The target was an acyl carrier protein from Katanobacteria, with the sequence: MVDKSQKMDTTVKDKIYQIIARQLGIDLGGLKPEMELISDLNIAPLDLVDLIAFLEEQFKMEIPAEEVKKLKTLGDLEILIDEKVNEI

Its site comprised helices and adjoining loops bearing both aliphatic and charged side chains. The binder was a nanobody, numbered sequentially rather than by an antibody scheme, which began as: QVQLVESGGGLVQAGGSLRLSCAASGRTDDILIIGWFRQAPGKERESVAAIIYIGDRTHYADSVKGRFTISRDNSKNTVYLQMNSLKPEDTAVYYCAAAAKVYSGSDPYKDYWGQGTQVTVSS

Structure prediction before any mutation:
Amino acid sequence: MVDKSQKMDTTVKDKIYQIIARQLGIDLGGLKPEMELISDLNIAPLDLVDLIAFLEEQFKMEIPAEEVKKLKTLGDLEILIDEKVNEI
Amino acid sequence: QVQLVESGGGLVQAGGSLRLSCAASGRTDDILIIGWFRQAPGKERESVAAIIYIGDRTHYADSVKGRFTISRDNSKNTVYLQMNSLKPEDTAVYYCAAAAKVYSGSDPYKDYWGQGTQVTVSS
Repeated sequence: MVDKSQKMDTTVKDKIYQIIARQLGIDLGGLKPEMELISDLNIAPLDLVDLIAFLEEQFKMEIPAEEVKKLKTLGDLEILIDEKVNEI
Repeated sequence: QVQLVESGGGLVQAGGSLRLSCAASGRTDDILIIGWFRQAPGKERESVAAIIYIGDRTHYADSVKGRFTISRDNSKNTVYLQMNSLKPEDTAVYYCAAAAKVYSGSDPYKDYWGQGTQVTVSS
């Protein structure tokens, strides 16, 4: 049975943004999908890898290196994780 | 697995230049970030410069911007650090390091480190 009261995109977005805000120590309301992961969020390179690894654990998924390399923005990350959650 | 081998360190006068090389081998396609760290005596290890394959970007510490340039030669799987206008404060052991995706084992990502190469800048 599909839970129609909660859109999967919305739940994934909320969870991703909560994780990022907590891990980076920034206000949740300051995160926008157009923000670039490195330049706008000012994430140190190794911290970005750790963040992706943490997201993989939280969402029980494995993201191949080739797909990780294509990520530029918060929105790219949101879309990628949402797509992985919905794969059948 | 990834192996990293540094070369190019040495003694140079202030204002001089050096070029460090880092040869990567093994599963190099899984590298997500590769770059340089340094550690001076009595200080914590700090990031210097990196090539970030995520978004195809480069990153520099503020203390080296405009003086150091990181680059790569994909045909040789080699990353370079061109260090110009060197200062005594740049004296440190320089390490090549990479973060790579791992598809087996307990961790999905692993850090790899070279042995380090000494750079000494005399005044």

All structures and shifts in binding were computed, not measured. Each design was compared with the parent, the best design up to that point.

The first design, I54S+Y109W, replaced a CDR2 isoleucine lying against target L48 and V68 and a CDR3 tyrosine against target V49. Modelled binding moved downward. No reliable pose emerged, leaving the cause unclear.

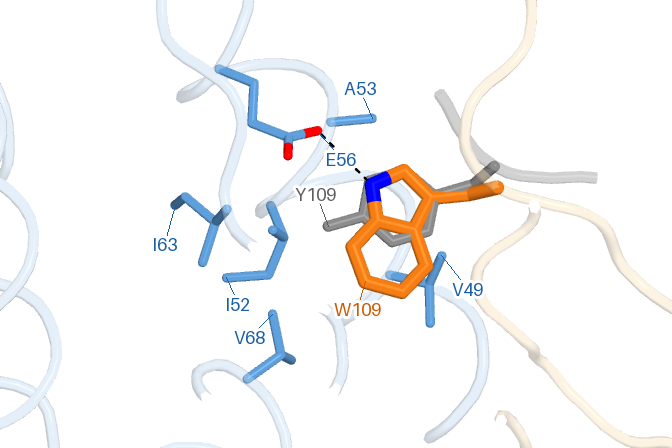
Y109W near target V49, I52 and A53, with the old side chain gray, the new one orange and target residues blue. Throughout, dashed lines are the polar contacts of just the one model drawn; a bond that most other predictions lack is treated as absent in the text.

In G55T+P108H, the glycine had shared a backbone hydrogen bond with target K69, and the proline had rested on target A53. The pair greatly weakened predicted affinity. The binder could not be placed confidently; either larger side chain may have crowded the interface.

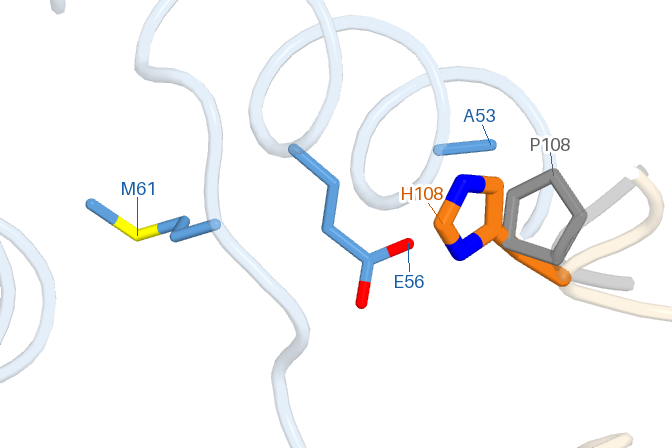
P108H near target A53, E56 and M61.

P108G+Y109F changed the residues touching target A53 and V49, respectively. It did not appreciably alter computed binding, and the parent was retained. G108 only grazed the target, while F109 met target V49, D50 and A53, perhaps compensating.

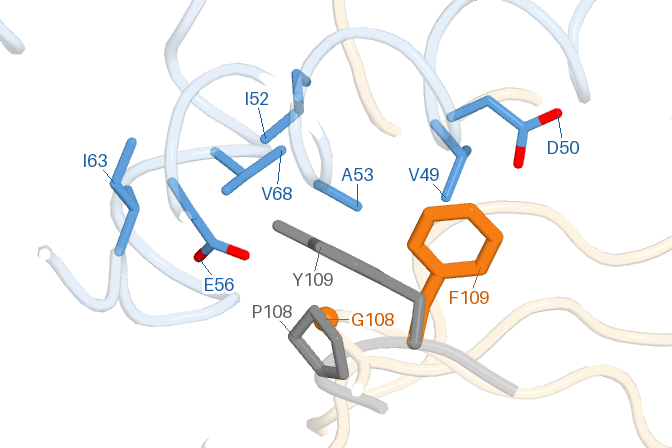
P108G+Y109F near target V49, D50, A53 and E56.

I31P+G55Y replaced an isoleucine that brushed target K69 and the glycine bonded to its backbone. This design was expected to bind far less tightly. It had no dependable pose, but both substitutions of G55 were consistent with limited room there.

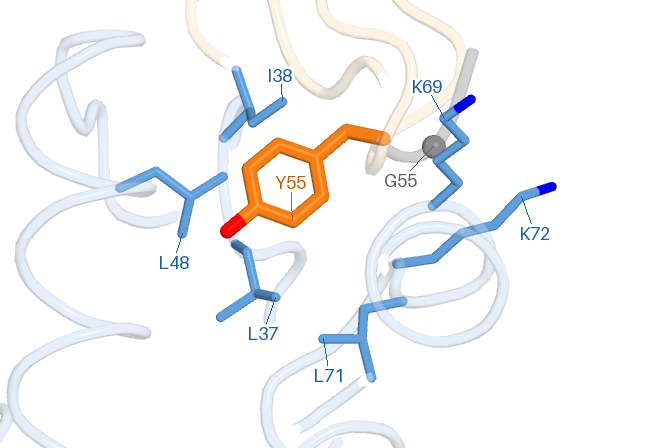
G55Y, overlaid on the parent's pose, near target I38, K69 and L71.

In I52Y+K101W, binder I52 had touched target P45, while K101 had formed a salt bridge with target E56 and a hydrogen bond to the I63 backbone. The predicted interaction was far weaker. No pose was trustworthy, although losing the charge pair and adding bulk were both plausible costs.

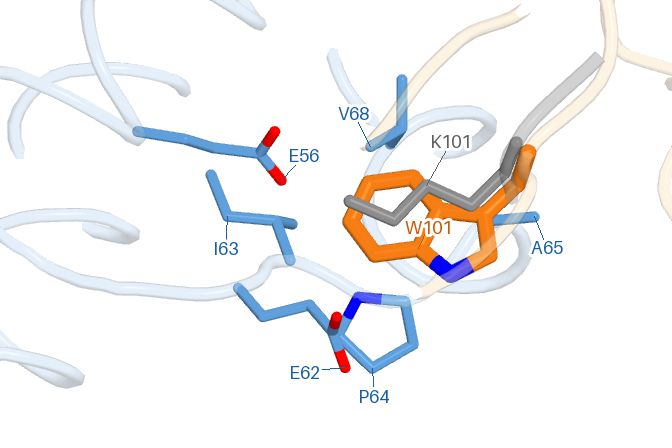
K101W, overlaid on the parent's pose, near target E56, E62 and I63.

I31T+R57Y changed the isoleucine beside target K69 and an arginine paired with target E36. Modelled binding moved upward, and this design became the parent. T31 remained peripheral, whereas Y57 hydrogen-bonded to target E36 and lay against I38. Tyrosine may have added nonpolar contact while preserving a polar one, though its effect was not isolated.

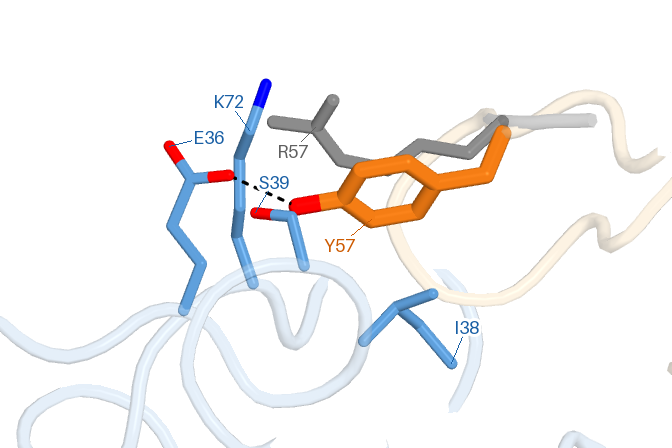
R57Y near target E36, I38 and S39.

In D29Q+Y103L, the aspartate had made a backbone hydrogen bond to target K69; the tyrosine had covered target E62 and P64 and bonded to the A65 backbone. The changes weakened predicted affinity. Q29 kept its bond, but L103 scarcely reached target E62, suggesting that the ring and hydroxyl were missed.

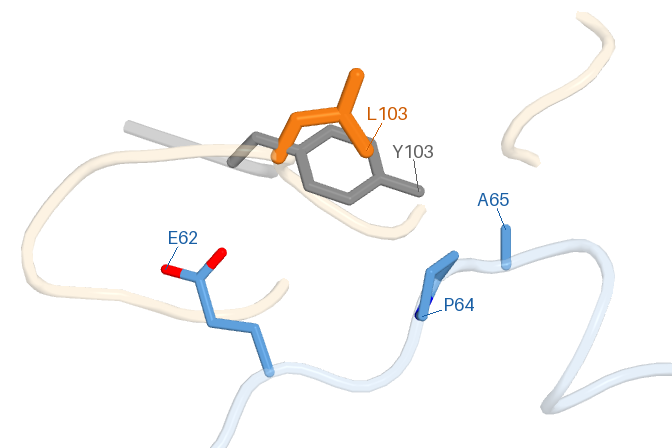
Y103L near target E62, P64 and A65.

I33F+Y109P replaced an isoleucine on target P45 and V49 and a tyrosine that touched target V49 and A53 and hydrogen-bonded to E56. It sharply reduced computed binding. F33 met target P45 and L46, while P109 lost E56. Proline may also have distorted CDR3.

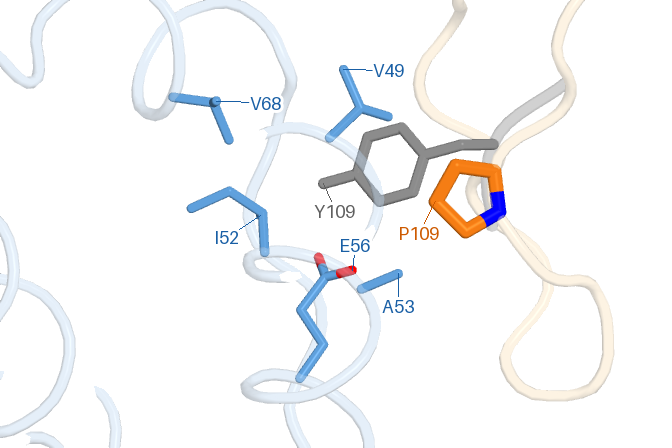
Y109P near target V49, A53 and E56.

D29S+S106P changed the aspartate bonded to target K69 and a serine without lasting contacts. The design was expected to bind more tightly and became the parent. S29 kept the backbone bond, P106 stayed clear of the target, and binder I54 gained target L71. These contacts explained little; proline possibly stiffened CDR3.

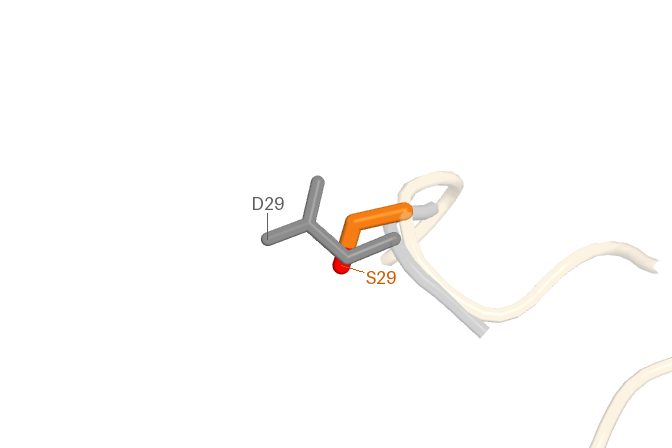
D29S, with no target residue near enough to be drawn.

In I33F+S104D+D111I, the isoleucine had touched target P45 and V49, the serine had no stable partner, and the aspartate had grazed target L46. The predicted interaction was stronger, and all three changes were carried forward. F33 spanned target P45, L46 and V49, I111 settled against L46, and D104 remained unengaged. Fuller burial of this hydrophobic patch was the likely benefit.

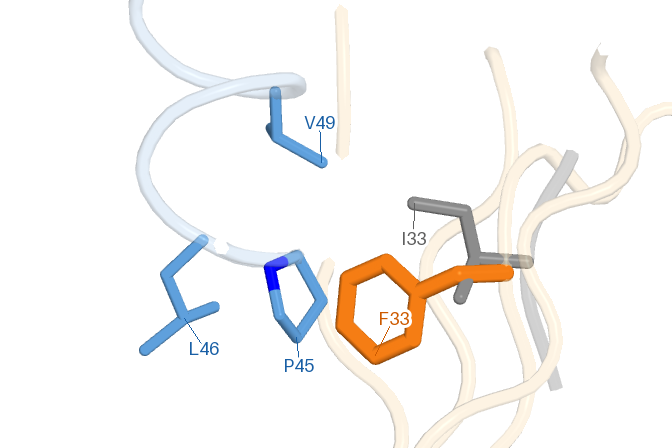
I33F near target P45, L46 and V49.

S29G+Y57W+Y103N replaced the serine bonded to target K69, a tyrosine now contacting target I38, S39 and N42, and another at target E62, P64 and A65. Modelled binding fell steeply. G29 kept its bond, but W57 lacked the hydrogen bond to target N42 and N103 disengaged, again suggesting a role for Y103.

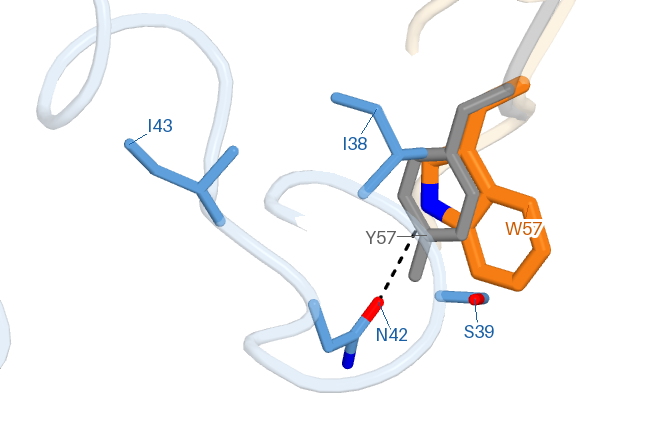
Y57W near target I38, S39 and N42.

In T31W+Y57V+H59M, the threonine had made a backbone bond to target K69, the tyrosine had contacted target I38, S39 and N42, and the histidine had touched target A44 and P45. The combination weakened predicted affinity. W31 lost the bond, V57 retained only target I38, and M59 met target I43 and P45. New backbone bonds from binder G55 apparently did not compensate.

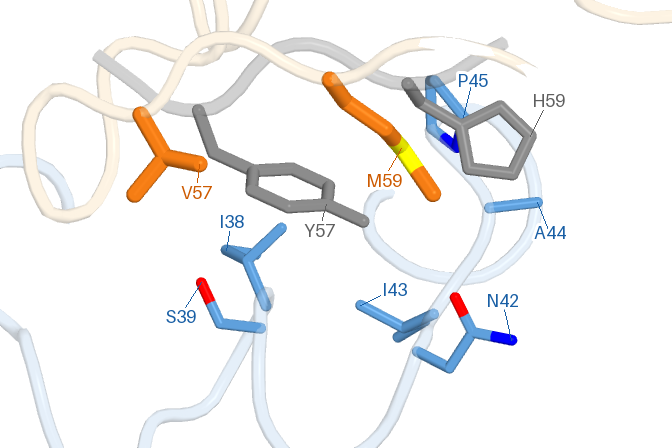
Y57V+H59M near target I38, N42, I43 and P45.

T31D+K101N changed that threonine and the lysine that paired with target E56 and touched E62 and A65. It greatly reduced computed binding. D31 only brushed target K69, N101 kept just target A65, and binder Y103 lost its hydrogen bond. Removing a positive charge beside two glutamates probably contributed.

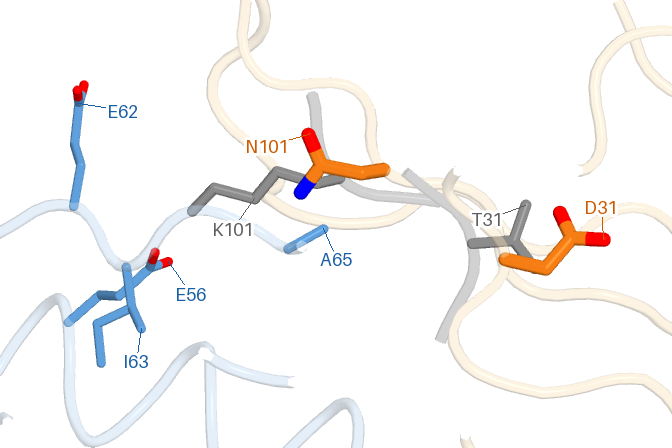
T31D+K101N with target E56, E62 and A65.

I54T+Y109L replaced an isoleucine against target I38, L48 and V68 and a tyrosine against target V49 and I52. The design was expected to bind less tightly. T54 touched target I38 and L71 and bonded to the V68 backbone, while L109 kept the tyrosine's partners. The cause was unclear, although binder D30, K101 and P108 lost contacts.

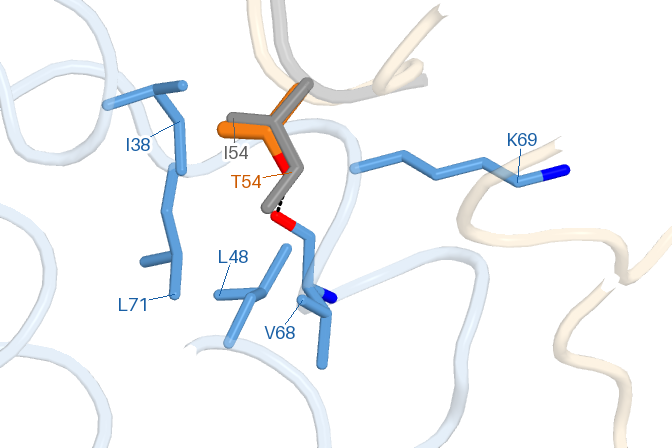
I54T near target I38, V68 and L71.

S29L+K101H changed the serine bonded to target K69 and the lysine paired with target E56. The predicted interaction was far weaker. L29 made no lasting contact, H101 hardly reached E56, and binder Y103 lost its contacts. Histidine, shorter and mostly neutral, probably could not stand in for lysine.

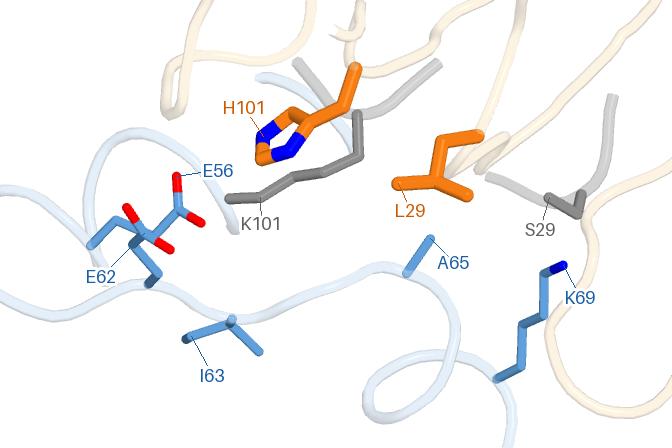
S29L+K101H with target E56, E62 and K69.

In F33I+Y109F, the phenylalanine had covered target P45, L46 and V49, and the tyrosine target V49 and I52. Modelled binding moved far downward. I33 lost L46, F109 added target A53, and binder Y57 lost its bond to target N42. Since Y109F had been tolerated alongside P108G, losing F33 seemed the likelier cause, which would also implicate proline in the earlier I33F+Y109P result.

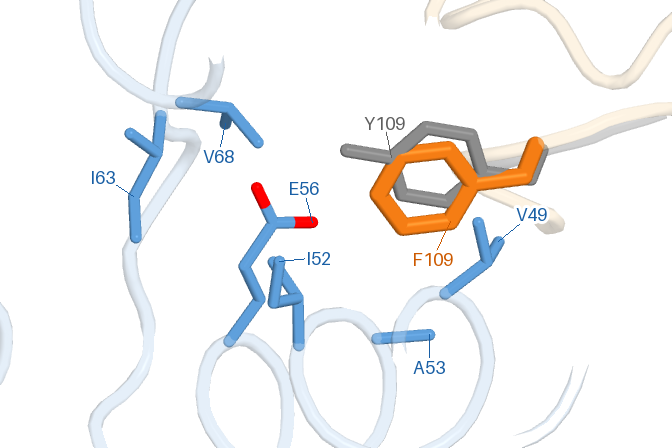
Y109F near target V49, I52 and A53.

D30G+I54D replaced an aspartate on target A65 and the isoleucine on target I38, L48 and V68. The pair improved predicted affinity and was kept. G30 made only glancing contact, D54 formed a salt bridge with target K69, and binder Y53 gained target I38 and V68, including a backbone hydrogen bond to the latter. Aspartate offered a charge that serine and threonine had lacked, while Y53 apparently took over much of the isoleucine's packing.

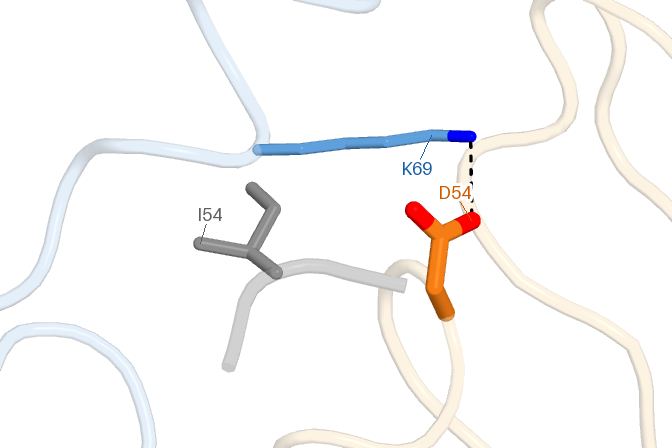
I54D near target K69, with the parent overlaid on the new pose.

This design was the best overall and was predicted, with a confidently modelled interface, to bind far better than the start. It carried D29S+D30G+I31T+I33F+I54D+R57Y+S104D+S106P+D111I, giving: QVQLVESGGGLVQAGGSLRLSCAASGRTSGTLFIGWFRQAPGKERESVAAIIYDGDYTHYADSVKGRFTISRDNSKNTVYLQMNSLKPEDTAVYYCAAAAKVYDGPDPYKIYWGQGTQVTVSS

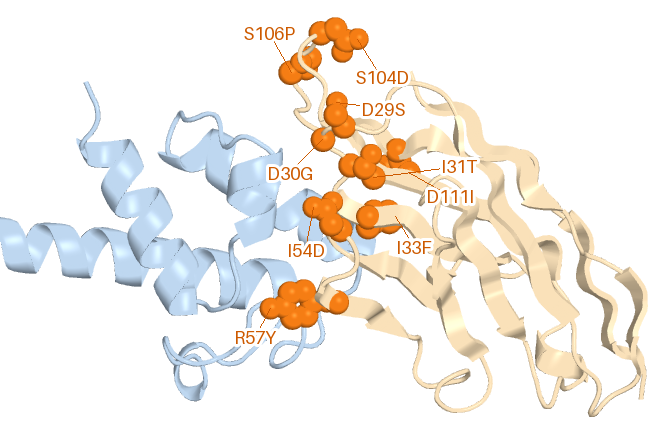
The final complex, with the target pale blue, the binder pale orange and side chains differing from the start as orange spheres.

The predictions favored a binder with a hydrophobic center and complementary charges on either side, although no change was tested alone. The target's P45, L46 and V49 patch suited aromatic and aliphatic side chains, supplied by binder L32, F33, Y109 and I111. On one flank, target E56 and E62 favored lysine at binder position 101, with tyrosine at 103. On the other, target K69 suited aspartate at 54, while binder Y53 and Y57 covered target I38. The changes to avoid, each seen only in designs with weaker predicted binding, were replacing binder K101 or Y103, enlarging G55, reverting F33, exchanging Y57 for valine or tryptophan, and placing proline, leucine or tryptophan at 109.